# Substitutions in a minibinder directed at a PqqD family protein

Target, a PqqD family protein from Bacteroidaceae (possibly one domain of it): MKKQFNLLDTVPVCAEIVRTEWEDECAVLILPRFRKAWMQRWLVPKALSREVRIPLEEHGSAVWRLVDGHRTVGEIIGLMEPHFGADKNYASRVAAYIVQLQRDGFIRLLARKEGEDV

Starting design, a 67-residue minibinder: MSDEELYRKAREIVKRYKETKDKEEFKRLAREAGAGREFIFIIRRYQLYVSPEELKEILELAKEVMQ

In silico complex, binder last:
């Protein structure tokens, strides 16, 4: 009947095909160029290397650092507050960014962790 | 221009717009970078760096350059 996939309770995890390098506080995501149709469409075909390097900006990198397979989206949002100062809408913005990461195939969202002790 | 160079250039162009709000400068720089579908997809990734209003503005400006 109902599917209770509240985004805030999901646990993001980095997609297995993504490797991460760090340039100071900014992440560079490294993934294969030609594995999925969306990657080919998004990257526009060119005579390029077999890997794509995607540097993130400071705020996106801070989110990426918090994606560890253990924190819920809600916990990540709470930890991101210092990055936004007085922006009262930052929570929805961070949530939208995490959804974008999932749409791009950079993360997976786990519906819920099975309890350790049942 | 490599994909990585385009990402870094787009980041600088967005940073500059955030500081100056100079629409004509943004369009000139986007034109020099070769604004197209790639550029627009890259700009969407800055939804966390800029405000929702700024994001709408830069997306519209990029589409004007592409057309």

The site had two adjoining parts. Helix 1 of the binder lay along the target strand bearing Arg53, Ile54 and Pro55, with salt bridges from binder Asp3, Glu4, Arg8 and Lys15 to target Arg33, Arg53, Glu23 and Glu58, respectively. Helix 3 and the residues just after it faced target Glu57, His59, Phe84, Arg93, Val94, Tyr97 and Asp104.

All structures and binding outcomes described here were computed, and none was measured. Each variant was built on, and compared with, the best design up to that point, termed the template. All substitutions were in the binder.

## Variant 1: phenylalanine in place of Glu4, tyrosine in place of Arg8

In the Phe4/Tyr8 mutant, predicted binding was greatly diminished. Glu4 had paired with target Arg53, and Arg8 had paired with target Glu23 while lying against Pro55. The variant could not be placed reliably on the target. Neutral rings cannot form either salt bridge, a likely cause, although the two substitutions were not separated.

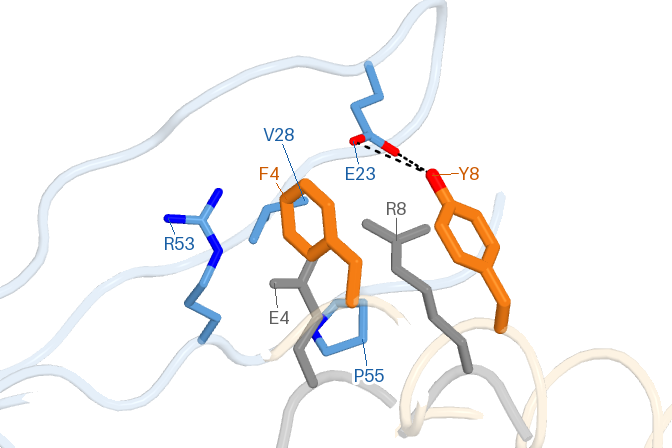
Phe4 and Tyr8 near target Glu23, Val28, Arg53 and Pro55, with old side chains gray, new ones orange and target residues blue. Throughout, dashed lines are the polar contacts of just the one model drawn; some don't hold up in repeat predictions, and the text doesn't count them.

## Variant 2: serine in place of Gln47, glutamate in place of Tyr49

With Ser47 and Glu49, modelled binding weakened sharply, and no dependable complex emerged. Gln47 had rested on target Tyr97, and Tyr49 on target Glu57 and His59. Serine offers less surface and glutamate would bring negative charge beside Glu57; either could have contributed.

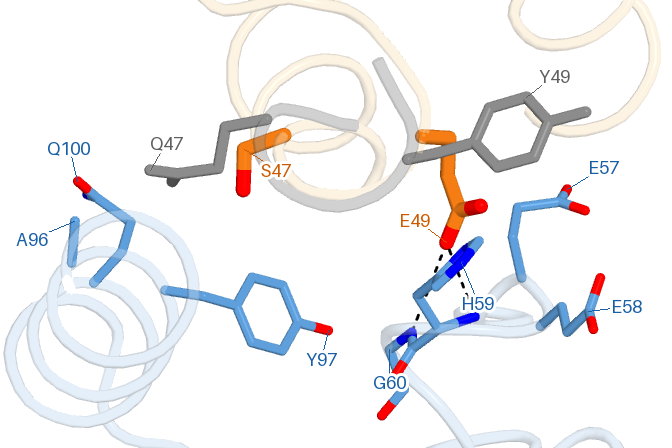
Ser47 and Glu49 with target Glu57, His59 and Tyr97.

## Variant 3: glycine in place of Gln47

By the model's reckoning, the Gly47 variant was a far weaker binder than the template. Its position on the target was uncertain. Glycine removes the side chain that met target Tyr97 and also favors helices poorly, so the loss may have reflected packing, a looser helix 3, or both.

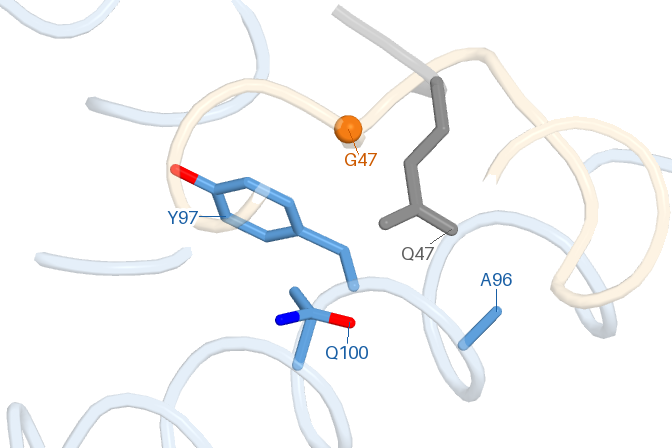
Gly47 with target Ala96, Tyr97 and Gln100.

## Variant 4: asparagine in place of Arg45

In terms of predicted binding, Asn45 was a step backward from the template. Arg45 had formed a salt bridge with target Asp104, and the variant had no well-defined binding mode. The short, neutral amide presumably gave up that pairing without supplying anything in return.

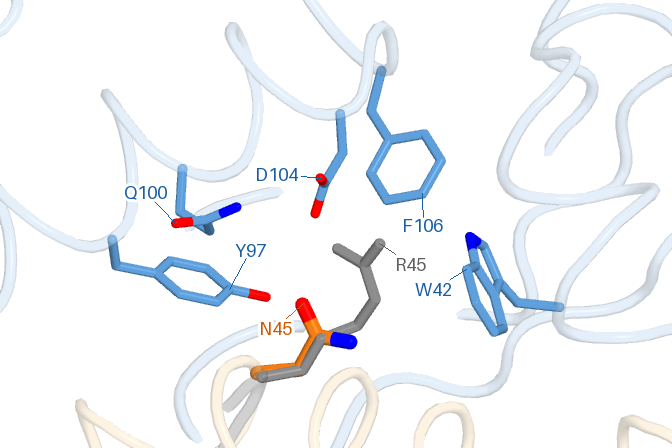
Asn45 with target Tyr97, Gln100, Asp104 and Phe106.

## Variant 5: aspartate in place of Phe41

Introducing Asp41 produced an improvement in computed binding, and this variant became the template. Neither the phenylalanine nor the aspartate touched the target consistently, so the contacts did not explain the gain.

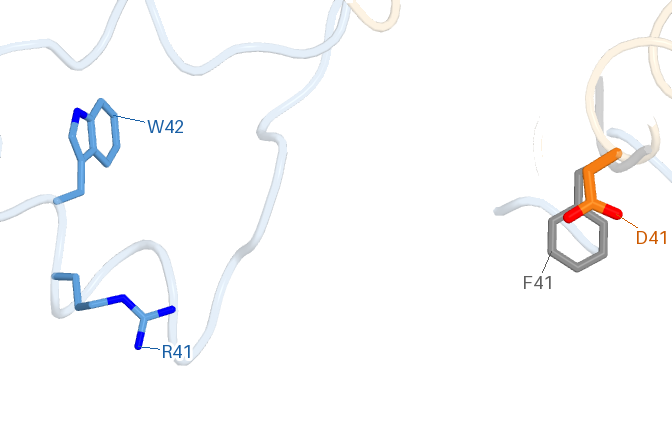
Binder Asp41 with target Arg41 and Trp42.

## Variant 6: glutamine in place of Arg45

The Gln45 mutant showed greatly diminished binding in the prediction. In this template, Arg45 both paired with target Asp104 and leaned on Phe106, whereas glutamine made only a hydrogen bond to Asp104. Binder Gln47 gained a backbone hydrogen bond to target Arg93, but binder Arg11 lost its hold on the target's Leu56 backbone and Glu57. The cost therefore seemed to extend to helix 1.

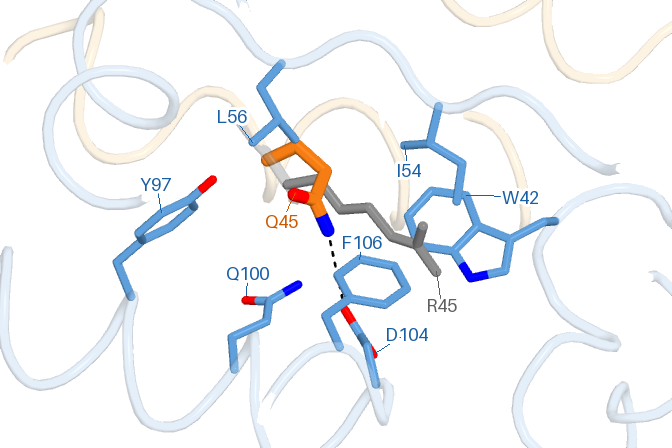
Gln45 with target Leu56, Tyr97, Asp104 and Phe106.

## Variant 7: lysine in place of Arg11, glutamine in place of Arg45

With Lys11 and Gln45, predicted binding fell steeply, and the complex could not be modelled with confidence. Arg11 had hydrogen-bonded to the backbone of target Leu56 and lain against Glu57, a role that the shorter lysine might fill less well. Gln45 alone had already caused a large loss, however, so the effect of lysine remained unresolved.

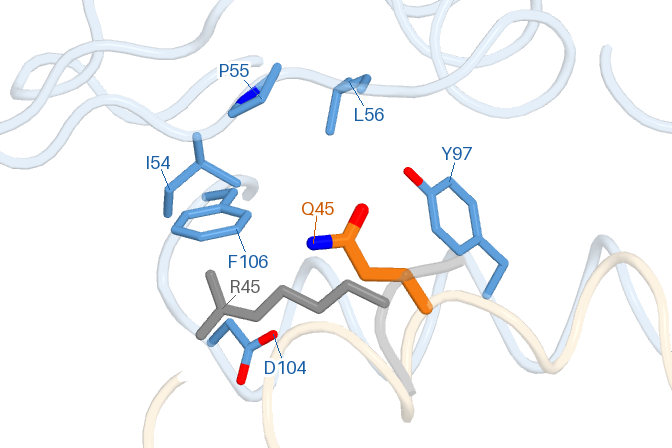
Gln45 with target Leu56, Tyr97, Asp104 and Phe106.

## Variant 8: arginine in place of Lys15, glutamate in place of Leu48

The model rated the Arg15/Glu48 variant a much weaker binder than the template. No reliable placement was found. Arginine retained the charge with which Lys15 had paired with target Glu58. Leu48, however, had sat among target His59, Phe84, Arg93, Val94 and Tyr97. Burying a carboxylate in that largely nonpolar pocket was the likelier problem, though it was not tested alone.

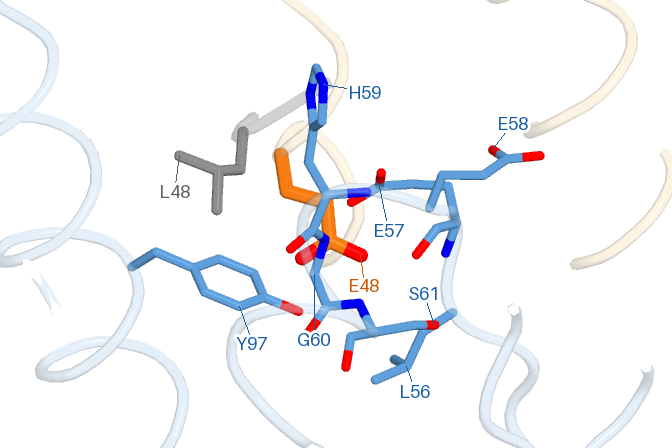
Glu48, with the variant laid onto the earlier design's pose, near target Leu56, His59, Gly60 and Tyr97.

## Variant 9: tryptophan in place of both Tyr49 and Pro52

For predicted binding, Trp49 with Trp52 was a long step backward. Trp49 kept tyrosine's partners, target Glu57 and His59. Pro52 had met only target Arg93, while Trp52 also reached Asn89, Ser92 and Ala96 and hydrogen-bonded to Ser92. Helix 3 contacts shifted: binder Arg45 traded target Phe106 for Gln100, binder Tyr46 traded Glu57 for Tyr97, and binder Gln47 left Tyr97. The added bulk may have displaced the helix, outweighing the extra contact.

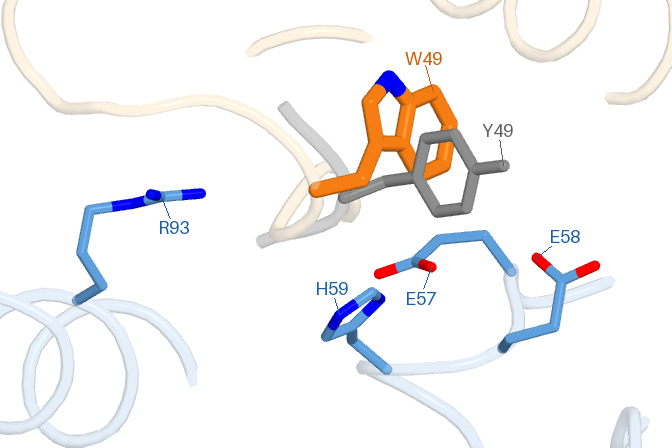
Trp49 with target Glu57, Glu58, His59 and Arg93.

## Variant 10: methionine in place of Glu4

Introducing Met4 brought a large decline in modelled binding. Methionine settled against target Val28 and Pro55, relieving the like-charge approach to Glu23 but giving up the salt bridge to Arg53. Binder Arg8 also came away from target Pro55, and binder Arg11 lost its hydrogen bond to the Leu56 backbone. The Glu4 ion pair thus appeared to help position helix 1.

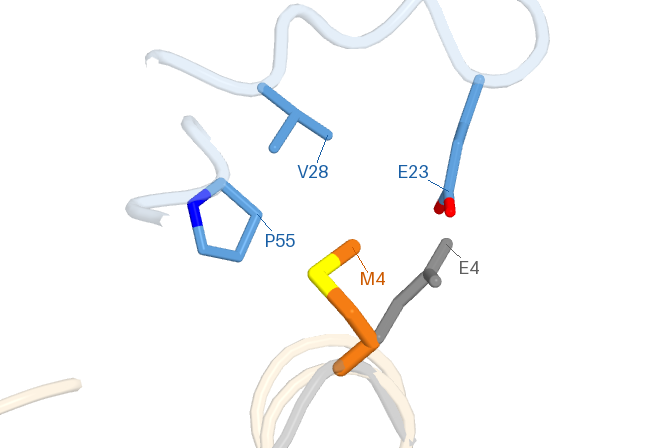
Met4, with the old binder laid onto the new pose, near target Glu23, Val28 and Pro55.

## Variant 11: aspartate in place of Glu4, arginine in place of Gln47

In the Asp4/Arg47 mutant, computed binding was strongly diminished, and no trustworthy bound structure resulted. Aspartate kept the charge of Glu4 but may have fallen short of target Arg53. Arginine put a longer, charged chain where Gln47 had met target Tyr97. Their effects could not be separated.

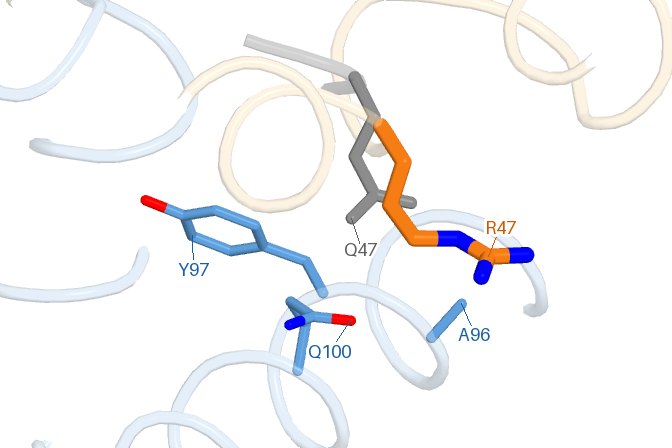
Arg47 with target Ala96, Tyr97 and Gln100.

## Variant 12: serine in place of Gln47, aspartate in place of Tyr49

With Ser47 and Asp49, predicted binding weakened greatly. Ser47 made a backbone hydrogen bond to target Arg93 but did not cover Tyr97. Asp49 hydrogen-bonded to target His59 yet pressed its charge against Glu57, probably unfavorably. In helix 1, binder Arg11 exchanged its bond to the target's Leu56 backbone for a salt bridge with Glu57, and binder Lys15 lost target Glu58.

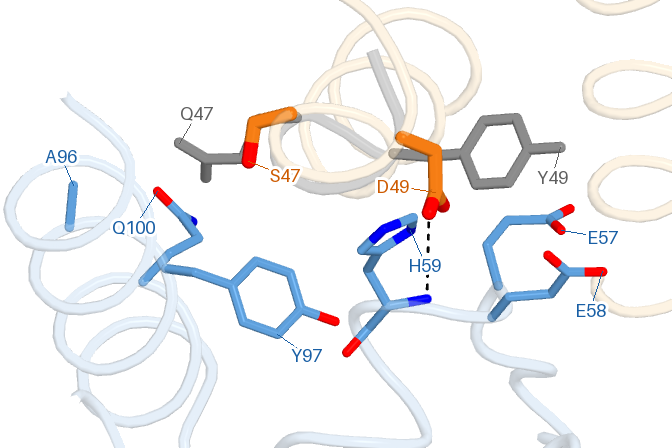
Ser47 and Asp49 with target Glu57, His59 and Tyr97.

## Variant 13: glutamine in place of Arg45, alanine in place of Tyr49

By the model's estimate, the Gln45/Ala49 variant was a stronger binder than the template, and it was carried forward. Position 45 left target Asp104 and Phe106 to rest on Leu56 and hydrogen-bond to Tyr97. Ala49 kept target Glu57 but not His59, and binder Leu48 lost target Val94.

Gln45 alone had been very unfavorable on the same template, so alanine made the difference in this pairing. Removing the ring may have let helix 3 settle so that glutamine found new partners. Ala49 was not tested with Arg45.

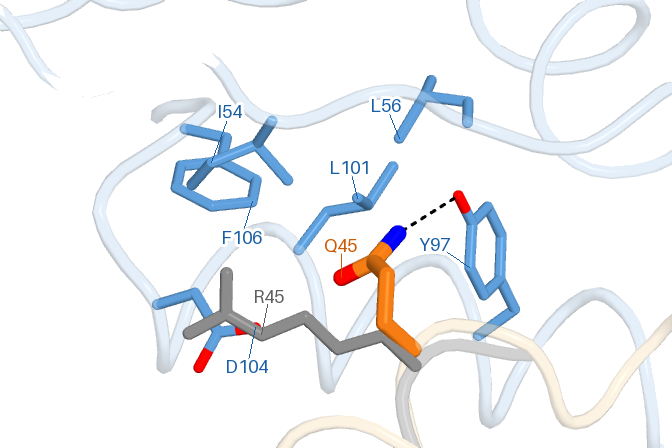
Gln45 with target Leu56, Tyr97, Asp104 and Phe106.

## Variant 14: aspartate in place of Glu4, valine in place of Leu48

In terms of modelled binding, Asp4 with Val48 was a major setback, leaving the binder without a clear placement. Both side chains were shorter than those they replaced. Aspartate may have missed target Arg53, and valine may have underfilled the pocket formed by target His59, Phe84, Arg93 and Tyr97.

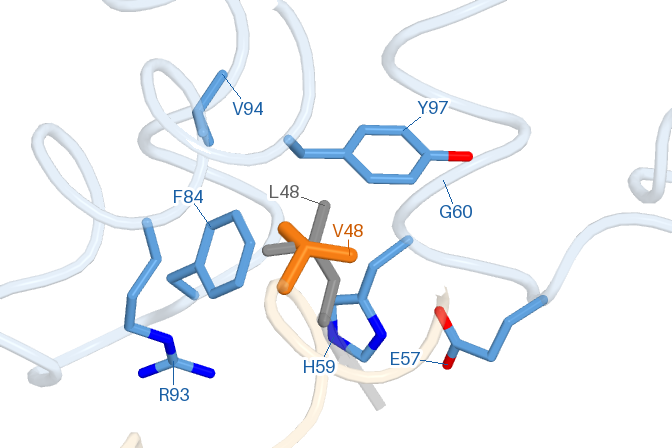
Val48 with target His59, Phe84, Arg93, Val94 and Tyr97.

## Variant 15: alanine in place of Asp41, leucine in place of Gln45

Introducing Ala41 and Leu45 gave an improvement in predicted binding, and both entered the template. Position 41 still had no persistent target contact. Leu45 gave up the hydrogen bond to target Tyr97 but lay against both Leu56 and Phe106, and binder Arg44 gained contact with target Gln100. Leucine plausibly suited this nonpolar patch, but alanine, which favors helices, may have shared the credit.

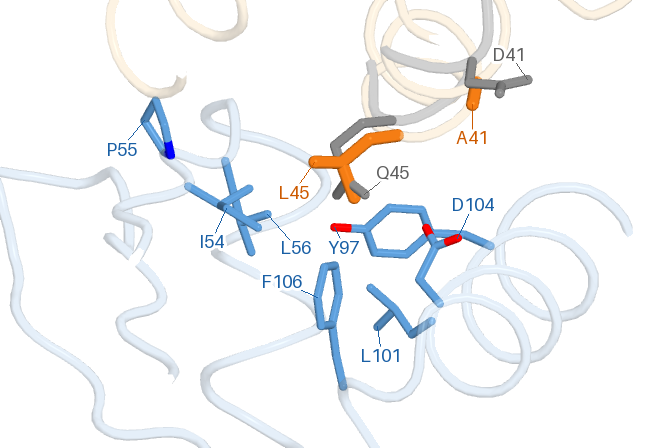
Ala41 and Leu45 with target Ile54, Leu56, Tyr97, Leu101 and Phe106.

## Variant 16: valine in place of Leu45, tyrosine in place of Ala49

The Val45/Tyr49 mutant had much diminished binding in the model. Whereas Leu45 had nestled against target Leu56 and Phe106, valine only grazed Ile54, Leu56 and Tyr97. Tyr49 merely brushed target Glu57, on which alanine had rested, and Arg93. Helix 3 appeared to have lost its close fit at both positions.

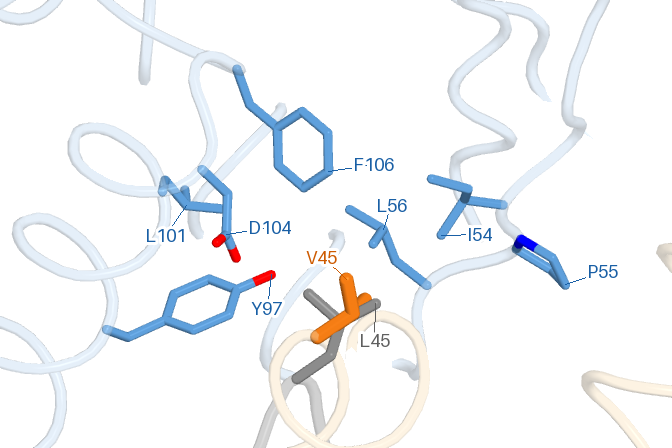
Val45 with target Ile54, Leu56, Tyr97 and Phe106.

## Variant 17: tyrosine in place of Ala49

With Tyr49 alone, predicted binding weakened. Tyrosine met target Glu57 as alanine had, but binder Arg44 lost target Gln100 and binder Leu45 lost Phe106, suggesting that the ring held helix 3 away from that patch. The decline was smaller than in variant 16, implying that valine had added a cost there.

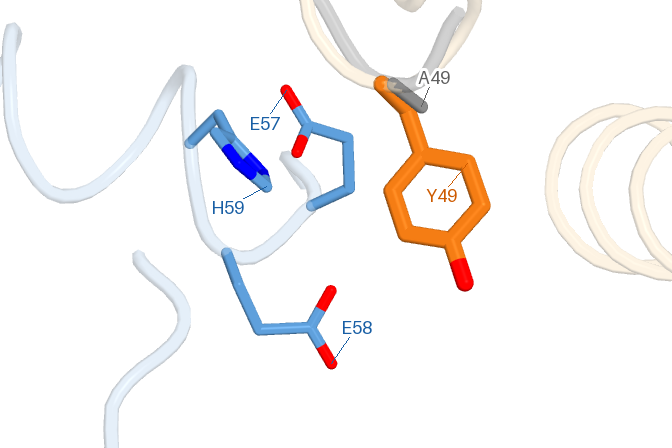
Tyr49 with target Glu57, Glu58 and His59.

## Variant 18: serine in place of Lys15, aspartate in place of Leu48

By the model's reckoning, the Ser15/Asp48 variant bound far more weakly than the template. No convincing complex was obtained. Serine removed the charge that had paired with target Glu58, and aspartate put a short, charged group where leucine had met target His59, Phe84, Arg93 and Tyr97. Either could have been responsible.

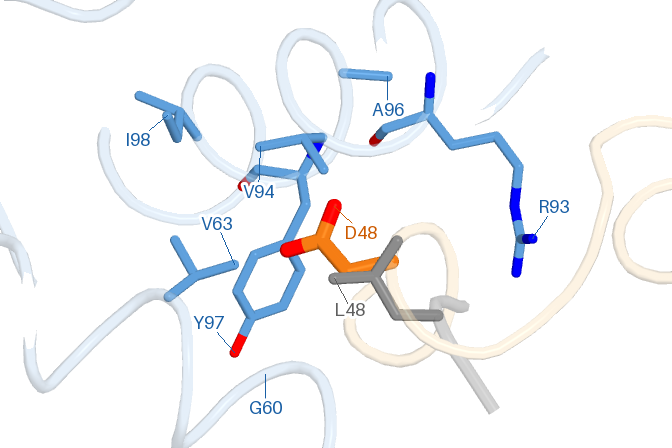
Asp48, with the variant laid onto the earlier design's pose, near target Val63, Arg93, Val94 and Tyr97.

## Variant 19: phenylalanine in place of Tyr7

In terms of predicted binding, Phe7 was neither a clear gain nor a clear loss, and the template kept tyrosine. Both rings lay on target Ile54 and Pro55, suggesting that the hydroxyl contributed little. Binder Leu45 lost contact with target Leu56 without evident cost.

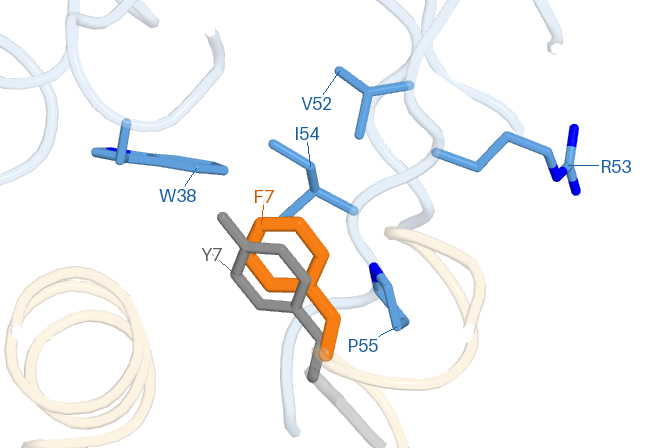
Phe7 with target Val52, Arg53, Ile54 and Pro55.

## Final design

The best design overall was variant 15: MSDEELYRKAREIVKRYKETKDKEEFKRLAREAGAGREFIAIIRLYQLAVSPEELKEILELAKEVMQ

It carried alanine in place of Phe41, leucine in place of Arg45 and alanine in place of Tyr49. Its predicted binding was far better than that of the starting design, and its interface was modelled with confidence.

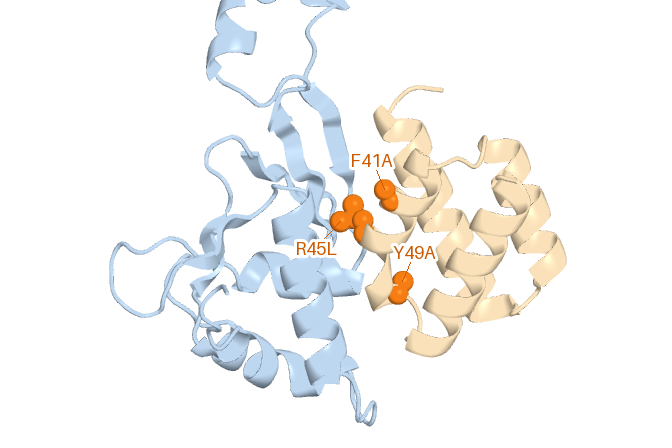
The final complex, with the target pale blue, the binder pale orange and side chains that differ from the start as orange spheres.

## What the predictions favored at this site

Along the target strand, the predictions favored polar pairing around an aromatic ring. Binder Glu4 paired with target Arg53, Arg8 with Glu23, Arg11 with the Leu56 backbone and Lys15 with Glu58, although only Glu4 was tested singly. Either tyrosine or phenylalanine served at binder position 7, over target Ile54 and Pro55.

On helix 3, they favored close nonpolar packing. Binder Leu48 occupied the pocket of target His59, Phe84, Arg93 and Tyr97, and every variant with an acid or valine there fared badly, always alongside a second substitution. Binder Gln47 was best kept against target Tyr97. Leucine at binder position 45, on target Leu56 and Phe106, worked best with a small alanine at position 49, and in that setting the salt bridge to target Asp104 was dispensable. Position 41 needed no steady target contact.

The predictions disfavored neutral hydrophobic residues at binder position 4, glycine at 47, short side chains at 45, and variants with an acid at 49 beside target Glu57. Restoring tyrosine at 49 once Leu45 was present, or placing tryptophan at both 49 and 52, was also predicted to weaken binding.